Shaping a minibinder against the UPF0225 protein CTY14_00040

The target was CTY14_00040, a UPF0225 protein from Nitrosomonadales, or possibly one domain of it. Its site took in a stretch from His20 to Ala24, a loop and helix from Lys42 to Thr50, the loop residue Arg56, and a strand bearing Asn118 and Tyr120.

Target sequence: MSECPCGSGNAYQACCEQYHLGIAAPNAEALMRSRYSAYVLKLEAYLLTTWHPDTRPADLNLNQDPIKWLGLQVKKYKKIDENHAVVEFVARYKHADNLSGRAERLHETSQFERIHANWYYLNGDHQ

The binder was a helical minibinder of 92 residues, which faced the site with helix 2, helix 5 and the loop leading into helix 5.

Starting design: DREVDRRIRRFVRRLKRLAGLSEQEEEQYRKQFTYVARRMPEEDRRRFVRALLRGDFREARRVYEENGINFKLLDFLEDMFPEAVEELRREQ

Here is the predicted structure of the unmutated complex.
């Protein structure tokens, strides 16, 4: 029984797992947390499935990703309207080949759009 | 429900062949279809899997929507692998 990587304080099975198993996240914050957990767990298909079709990359190559994620803190969630929201967060990480170094920070404000009742990740500010 | 699970594995193996999925993608999609099926009554599980095997994603979607489930994978598959989805329909 392990904590969810998203940092909610809940067990994974009571938090992001349902979304990774296909239930649509009910809002952009839940989606953002579930996508962070997917990066930690290397769930590439989930990341692509929840990526907005206009911005979705062809692949992510997560198996070759040298990043060790160390934690997530959601700073702010704002629903702009029924179909648009933003989530500001800080994630910490290290490169897998330099784990003795200091943790680095990713500070991003991510934009989300709802299309036919489903939330999708659109993009983040210039990271 | 062993029969539903067996049919889901069959469906996802066909999808893997037609769309060129990796083993990881196959396993992730199998888990998602299984999870969604388990959230429905037995009769609806059978309807859902029958529709998947026929490539009838319109019917499959209707079944889980009738059960209050919001599920993205079918839309994603139609968008990313339209030829594979069409071939599923023809093979039936």
């Amino acid at each position: 029984m392990s904590e969810c990587p998203c940092g909610s304080g809940n067990a994974y099975q009571a938090c992001c797992e349902q979304y990774h198993l296909g239930i649509a996240a009910p809002n952009a914050e839940a989606l953002m947390r579930s996508r962070y957990s997917a990066y930690v767990l290397k769930l590439e298909a989930y990341l692509l499935t929840t990526w907005h079709p206009d911005t979705r990359p062809a692949d992510l190559n997560l198996n070759q990703d040298p990043i060790k994620w160390l934690g997530l803190q959601v700073k702010k969630y704002k629903k702009i309207d029924e179909n648009h929201a933003v989530v500001e967060f800080v994630a910490r990480y290290k490169h897998a080949d330099n784990l003795s170094g200091r943790a680095e920070r990713l500070h991003e404000t991510s934009q989300f759009e709802r299309i036919h009742a489903n939330w999708y990740y659109l993009n983040g500010d210039h990271q | 429900d062993r029969e539903v699970d067996r049919r889901i594995r069959r469906f996802v193996r066909r999808l893997k062949r037609l769309a060129g999925l990796s083993e990881q993608e196959e396993e992730q999609y199998r888990k998602q279809f299984t999870y969604v099926a388990r959230r429905m009554p037995e009769e609806d599980r059978r309807r859902f899997v029958r529709a998947l095997l026929r490539g009838d994603f319109r019917e499959a979607r209707r079944v889980y929507e009738e059960n209050g489930i919001n599920f993205k994978l079918l839309d994603f598959l139609e968008d990313m692998f339209p030829e594979a989805v069409e071939e599923l329909r023809r093979e039936q």

Every structure and every effect on binding came from a predictive model, and none was measured. Each mutant was made from, and compared with, the working design, meaning the best so far. All mutations were in the binder, and the contact partners named are the target's.

1. The first mutant was Gln24Glu + Asn70Asp + Phe76Tyr + Asp79Glu. In helix 2, Gln24 had hydrogen-bonded to the backbone of target Lys42, while the loop residue Asn70 bonded to Ala24, Ala117 and Asn118. In helix 5, Phe76 lay against Leu48, Thr49 and Arg56, and Asp79 formed a salt bridge with Arg56. The combination was predicted to be damaging. The model could not place this mutant reliably. Turning amides into acids removes hydrogen-bond donors, which may have mattered, but no single mutation could be blamed.

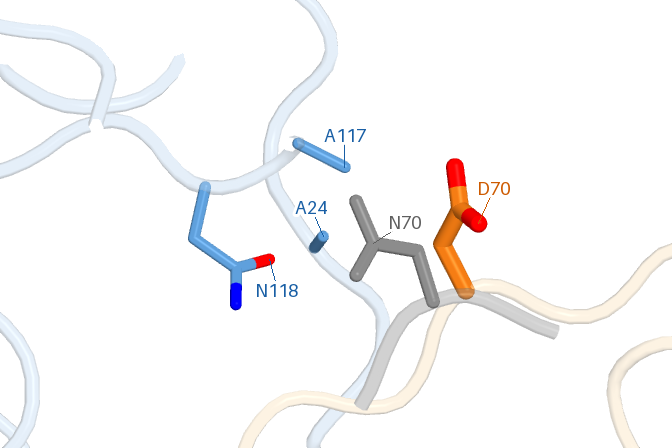
Asn70Asp is shown near target Ala24, Ala117 and Asn118, with the old side chain gray, the new one orange and target residues blue. Throughout, dashed lines are the polar contacts of just the one model drawn; a bond that most other predictions lack is treated as absent in the text.

2. Phe71Leu changed a loop residue that rested on target Gly22. The calculation disfavored it. No dependable bound structure emerged, so contacts could not explain why leucine fared worse.

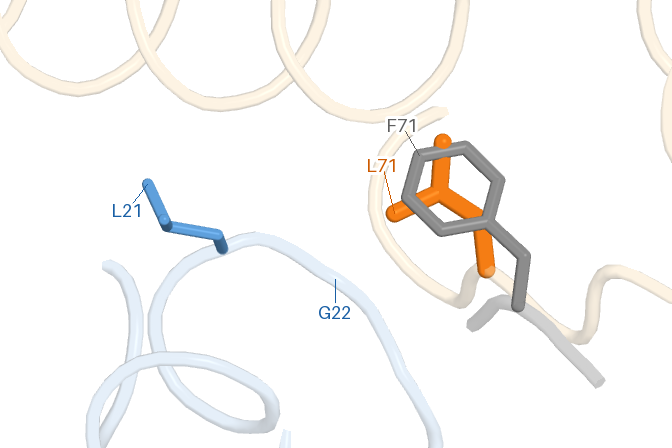
Phe71Leu is shown with target Leu21 and Gly22.

3. Phe76Gln replaced the helix 5 ring that covered target Leu48, Thr49 and Arg56. It was predicted to be tolerated, without a gain that would change the working design. The glutamine hydrogen-bonded to the Thr49 backbone and touched Thr49 and Tyr120. Elsewhere, binder Tyr29, Lys72 and Asp75 gained contacts, while Gln32 left Gly22 and Arg39 left Ile23. The gains and losses presumably cancelled.

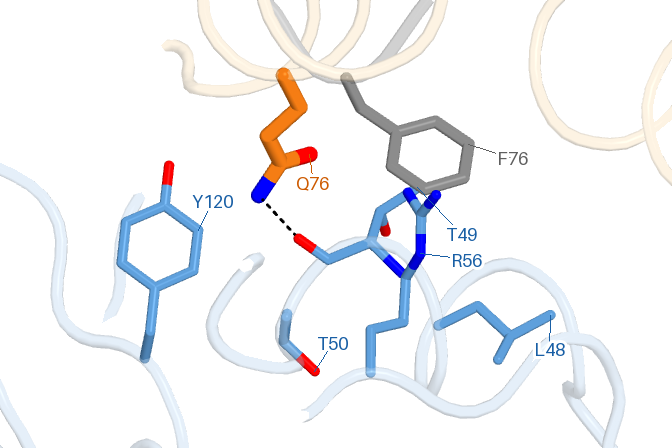
Phe76Gln is shown among target Leu48, Thr49, Thr50, Arg56 and Tyr120.

4. Arg39Tyr altered a helix 2 residue that lay against target Ile23. This mutant was expected to be a weaker binder, and its position on the target was uncertain. Perhaps a rigid ring could not settle against the isoleucine as the flexible arginine had.

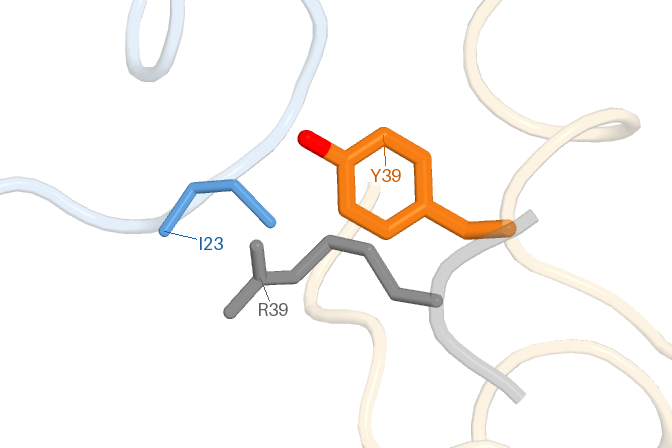
Arg39Tyr is shown beside target Ile23.

5. Tyr35Phe took the hydroxyl off a helix 2 ring that touched target Leu21 and Ile23. The calculation was about indifferent, and tyrosine stayed. The hydroxyl seemed to add little, although the mutant's binding mode was too uncertain to confirm that.

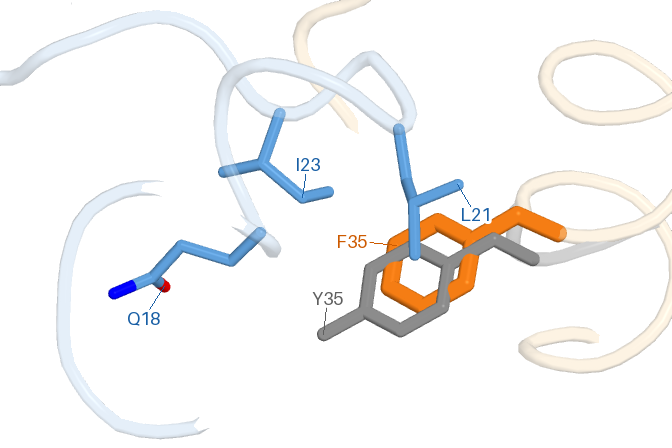
Tyr35Phe is shown with target Gln18, Leu21 and Ile23.

6. Phe76Ser returned to the ring over target Leu48, Thr49 and Arg56. The result was a poorer predicted binder, with no trustworthy structure for the complex. Serine was probably too short either to cover that patch or to make the substitute contacts that glutamine had found.

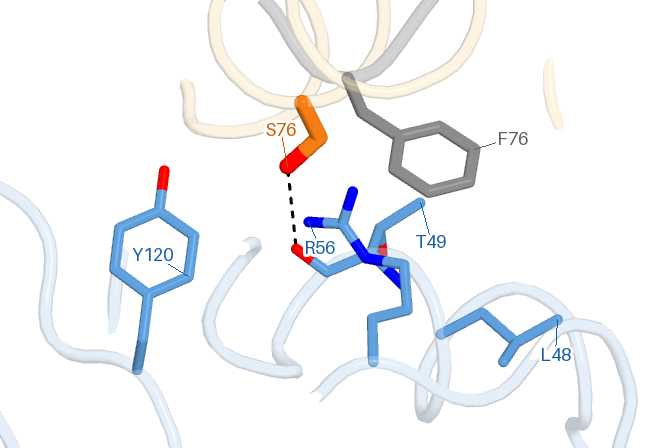
Phe76Ser is shown facing target Leu48, Thr49, Arg56 and Tyr120.

7. Asn70Leu changed the loop residue that bonded to target Ala24, Ala117 and Asn118. The modelled interface fared about the same, and asparagine was retained. Leucine kept the backbone-to-backbone bond and the packing with Ala24 but lost the other bonds. This suggested that the Ala24 contact mattered more than the amide.

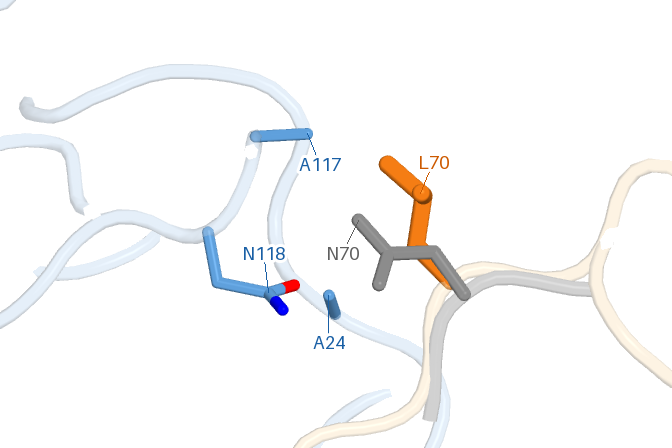
Asn70Leu is shown with target Ala24, Ala117 and Asn118.

8. Gln28Glu put a charge on a helix 2 residue that leaned on target Leu43 and Ala45. It was predicted to be advantageous and became the working design. The glutamate still touched Ala45 and now hydrogen-bonded to the backbones of Ala45 and Tyr46. These sit at the start of a target helix, where exposed backbone NH groups suit a carboxylate, so helix capping was the likely reason.

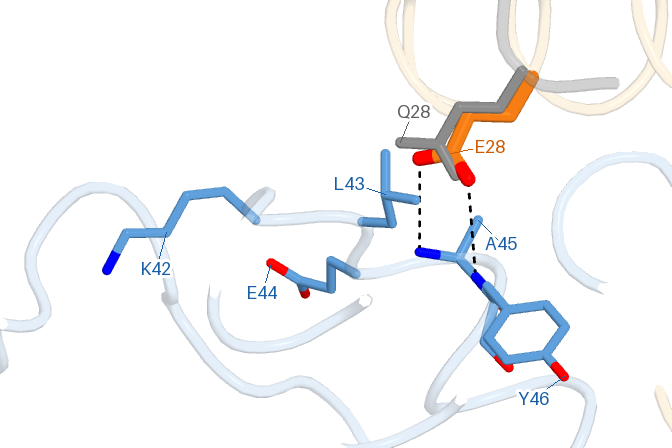
Gln28Glu is shown beside the target segment from Lys42 to Tyr46.

9. Phe76Leu + Met80Asn changed neighboring turns of helix 5. Both old residues touched target Arg56, and Phe76 also covered Leu48 and Thr49. The pair was strongly disfavored by the calculation, which found no convincing placement for it. Shortening both side chains may have uncovered Arg56, though their separate effects were unknown.

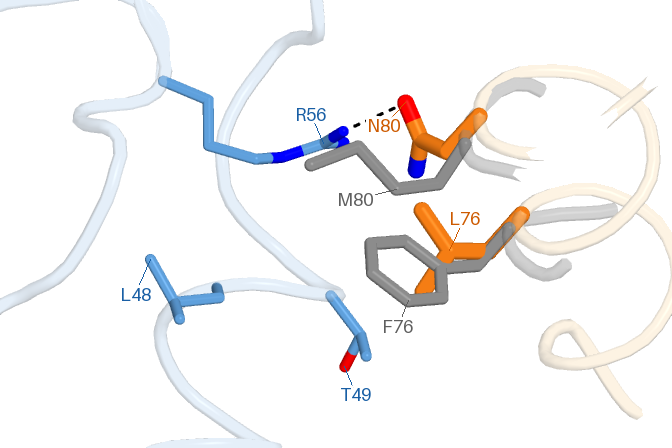
Phe76Leu + Met80Asn is shown near target Leu48, Thr49 and Arg56.

10. Next came Tyr35Val + Lys72Thr. Tyr35 sat on target Leu21 and Ile23. Lys72, at the start of helix 5, touched Thr49, Asn118 and Tyr120 and bonded to the backbones of Gly22 and Trp119. A much weaker binder was expected from this pair. With no reliable complex to inspect, the cause remained open.

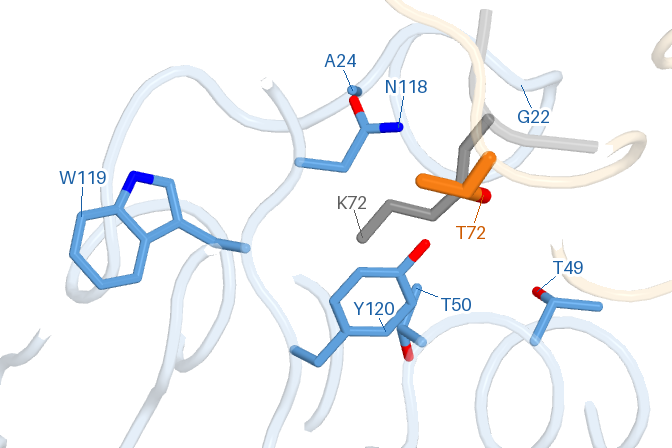
Lys72Thr is shown among target Gly22, Thr49, Asn118, Trp119 and Tyr120.

11. Tyr29Phe + Tyr35Ser changed two rings in helix 2. Tyr29 only grazed target Ala45 and Thr49, while Tyr35 lay on Leu21 and Ile23. The modelled interface improved, and both mutations were carried forward. Phe29 settled onto Ala45, and Ser35 kept touching Leu21 while adding a hydrogen bond to its backbone. Snugger nonpolar packing, the new bond, or both could have been responsible.

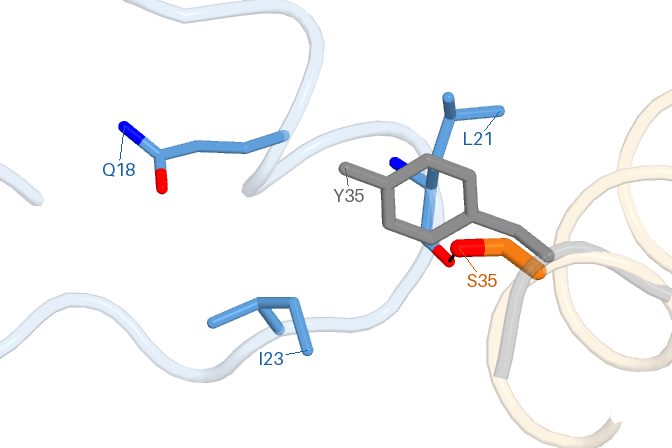
Tyr35Ser is shown with target Gln18, Leu21 and Ile23.

12. In Gln32Trp + Phe76Tyr, the old helix 2 glutamine rested on target Leu21 and Gly22, and the phenylalanine on Leu48, Thr49 and Arg56. The mutant was predicted to be severely damaging. Yet Tyr76 kept the same partners, and Trp32 reached Leu21, Ala45, Tyr46 and Thr49 and bonded to the His20 backbone. The contacts did not explain the loss, although crowding by the larger side chains was one possibility.

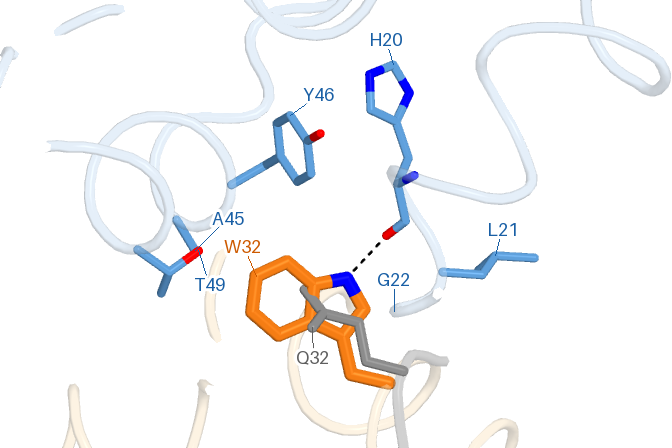
Gln32Trp is shown among target His20, Leu21, Gly22, Ala45, Tyr46 and Thr49.

13. Lys72Ile replaced a side chain that now touched target Asn118 and Tyr120 and bonded to the Trp119 backbone. The calculation favored it, making it the new working design. Isoleucine gave up the hydrogen bond but fitted against Thr49 as well as Asn118 and Tyr120. A nonpolar side chain probably suited this space between a threonine and an aromatic ring better than a partly buried charge did.

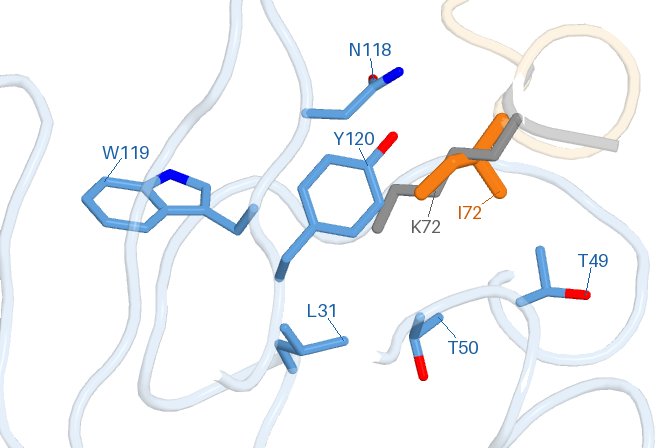
Lys72Ile is shown with target Thr49, Thr50, Asn118, Trp119 and Tyr120.

14. Asp75Arg reversed the charge of a helix 5 residue that merely brushed target Asn118 and Tyr120. This gave a better predicted binder and was kept. The arginine lay against His116 and hydrogen-bonded to it, while binder Asp79 lost its salt bridge to Arg56. The longer reach may have helped, and the salt bridge appeared dispensable.

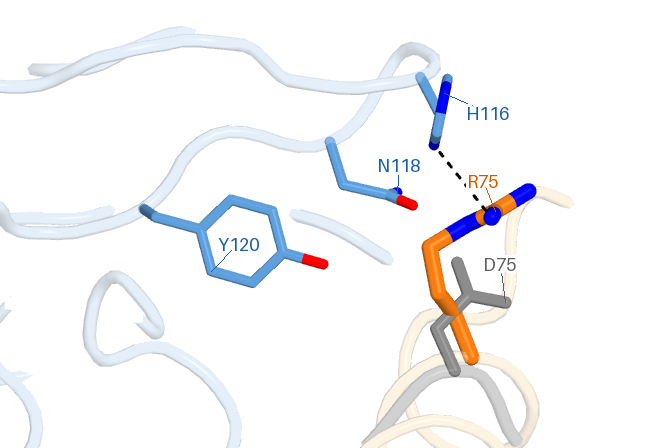
Asp75Arg is shown near target His116, Asn118 and Tyr120.

15. Arg7Glu reversed a charge in helix 1, where the arginine had no lasting contact with the target. It was predicted to be tolerated, but without benefit, and was not adopted. The glutamate made no steady contact either, which fitted a position away from the interface.

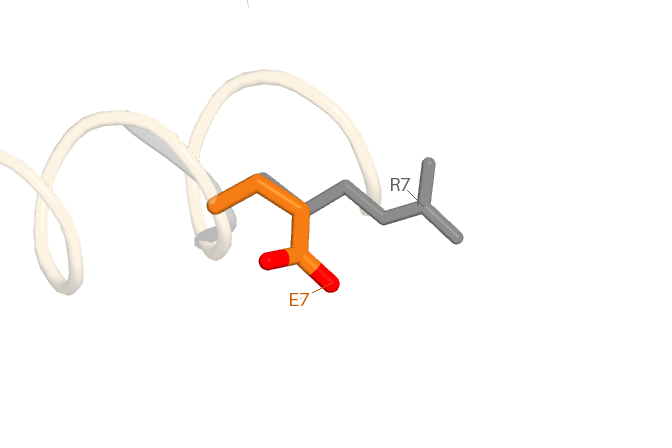
Arg7Glu is shown with no target residue close enough to draw.

16. Leu73His changed a helix 5 residue that only just reached target Thr49. The modelled interface deteriorated. Histidine did touch and hydrogen-bond to Thr49, and binder Gln24, Gln32 and Ile72 gained bonds too. However, Gln32 slipped off Gly22, Ser35 lost its bond to Leu21, and Ile72 left Thr50. The shift apparently cost more than the new bonds returned.

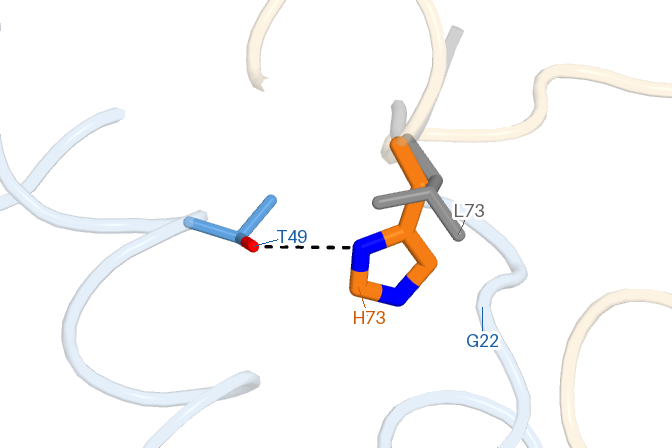
Leu73His is shown with target Gly22 and Thr49.

17. Ala19Met + Glu28Gln + Ile72Asn + Met80Gln followed. Ala19, in helix 1, had no steady partner, while Glu28 capped the target helix at Ala45 and Tyr46. Ile72 nestled among Thr49, Thr50, Asn118 and Tyr120, and Met80 touched Arg56. The mutant was expected to be a far weaker binder. Met19 stayed clear of the target, Gln28 lost the Tyr46 bond, and Gln80 hydrogen-bonded to Arg56. Asn72 bonded to Gly22 and Tyr120 but left both threonines. Undoing the earlier gains at 28 and 72 was a plausible cause, though neither was isolated here.

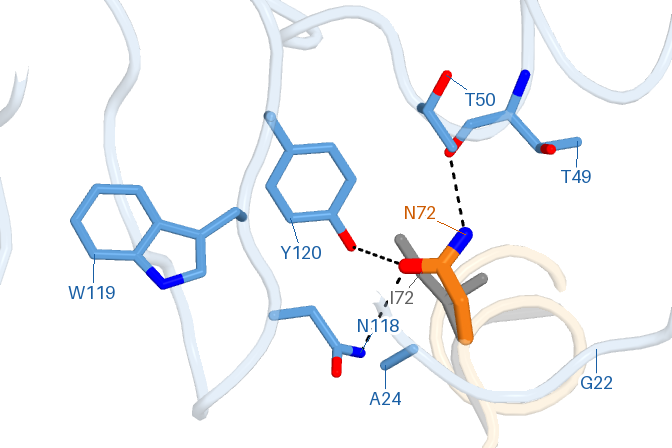
Ile72Asn is shown among target Gly22, Thr49, Thr50, Asn118 and Tyr120.

18. In Glu43Arg + Phe71Ser + Leu77Ile + Phe81Met, only Phe71 had a steady target partner, Gly22. The others lay in helix 3, helix 5 and the loop after it. The set was predicted to be advantageous, and all four were carried forward. Ser71 hydrogen-bonded to the Gly22 backbone, binder Asn70 lost its bond to Ala117, and the other new residues stayed off the target. A small hydroxyl suits the exposed backbone of a glycine, but the gain could also have come from changes within the binder.

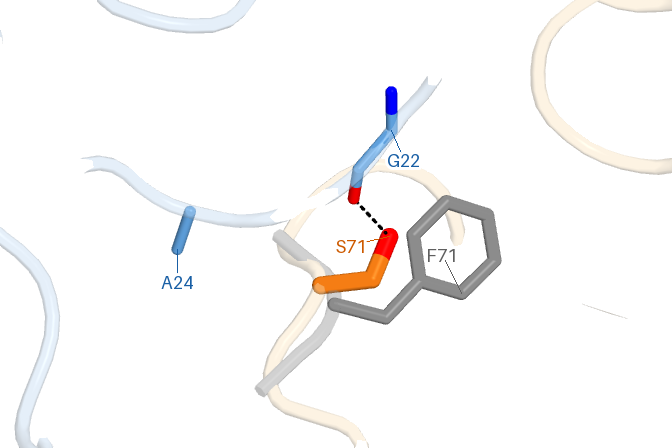
Phe71Ser is shown beside target Gly22 and Ala24.

19. Val36Gln + Asn70Trp + Ser71Ala + Ile72Gln changed one helix 2 residue and the run into helix 5. Val36 touched target Gly22, Ser71 bonded to its backbone, Asn70 held Ala24 and Asn118, and Ile72 lay among Thr49, Thr50, Asn118 and Tyr120. The modelled interface deteriorated sharply. Gln36 and Ala71 only skimmed Gly22, and Trp70 left Ala24 for Ala117 while still bonding to Asn118. Gln72 bonded to the Trp119 backbone but lost the threonines. Loosening several anchors at once was the likely cause.

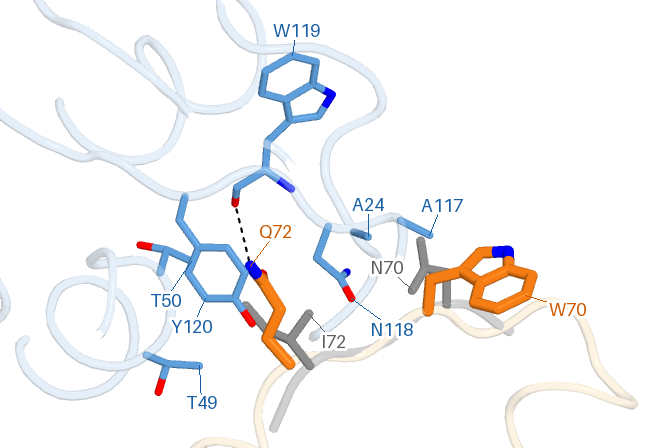
Ile72Gln and Asn70Trp are shown with target Ala24, Thr49, Thr50, Ala117, Asn118 and Tyr120.

The best design overall was mutant 18, which differed from the start by Gln28Glu + Tyr29Phe + Tyr35Ser + Glu43Arg + Phe71Ser + Lys72Ile + Asp75Arg + Leu77Ile + Phe81Met. It was a far better predicted binder than the start, and its interface was modelled with confidence.

Final design: DREVDRRIRRFVRRLKRLAGLSEQEEEEFRKQFTSVARRMPERDRRRFVRALLRGDFREARRVYEENGINSILLRFIEDMMPEAVEELRREQ

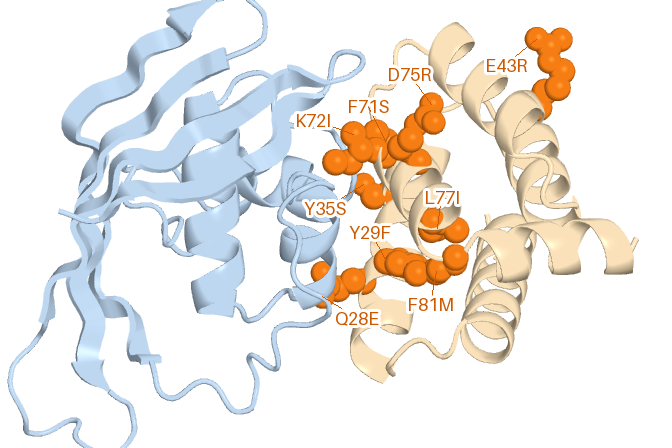
The final complex is shown with the target pale blue, the binder pale orange and the side chains that differ from the start as orange spheres.

What did this target want from a binder? The predictions favored hydrogen bonds to its exposed backbone, combined with compact nonpolar packing. The clearest cases were glutamate at binder position 28, capping target Glu44 to Tyr46, and isoleucine at 72, among Thr49, Thr50, Asn118 and Tyr120. Arginine at 75 was also favored on its own, although its His116 contact was not evident in the final model. Serines at 35 and 71, bonding to target Leu21 and Gly22, and phenylalanine at 29, on Ala45, were favored only within groups of mutations.

The predictions also supported keeping the backbone of binder residue 70 paired with target Ala24, Arg39 on Ile23, and long side chains at 76 and 80 by Thr49 and Arg56. They argued against serine at 76, leucine at 71, tyrosine at 39 and histidine at 73. Less directly, they warned against tryptophan at 32 or 70 and polar replacements for Ile72. Added hydrogen bonds did not help in the calculation when established contacts were displaced along the way.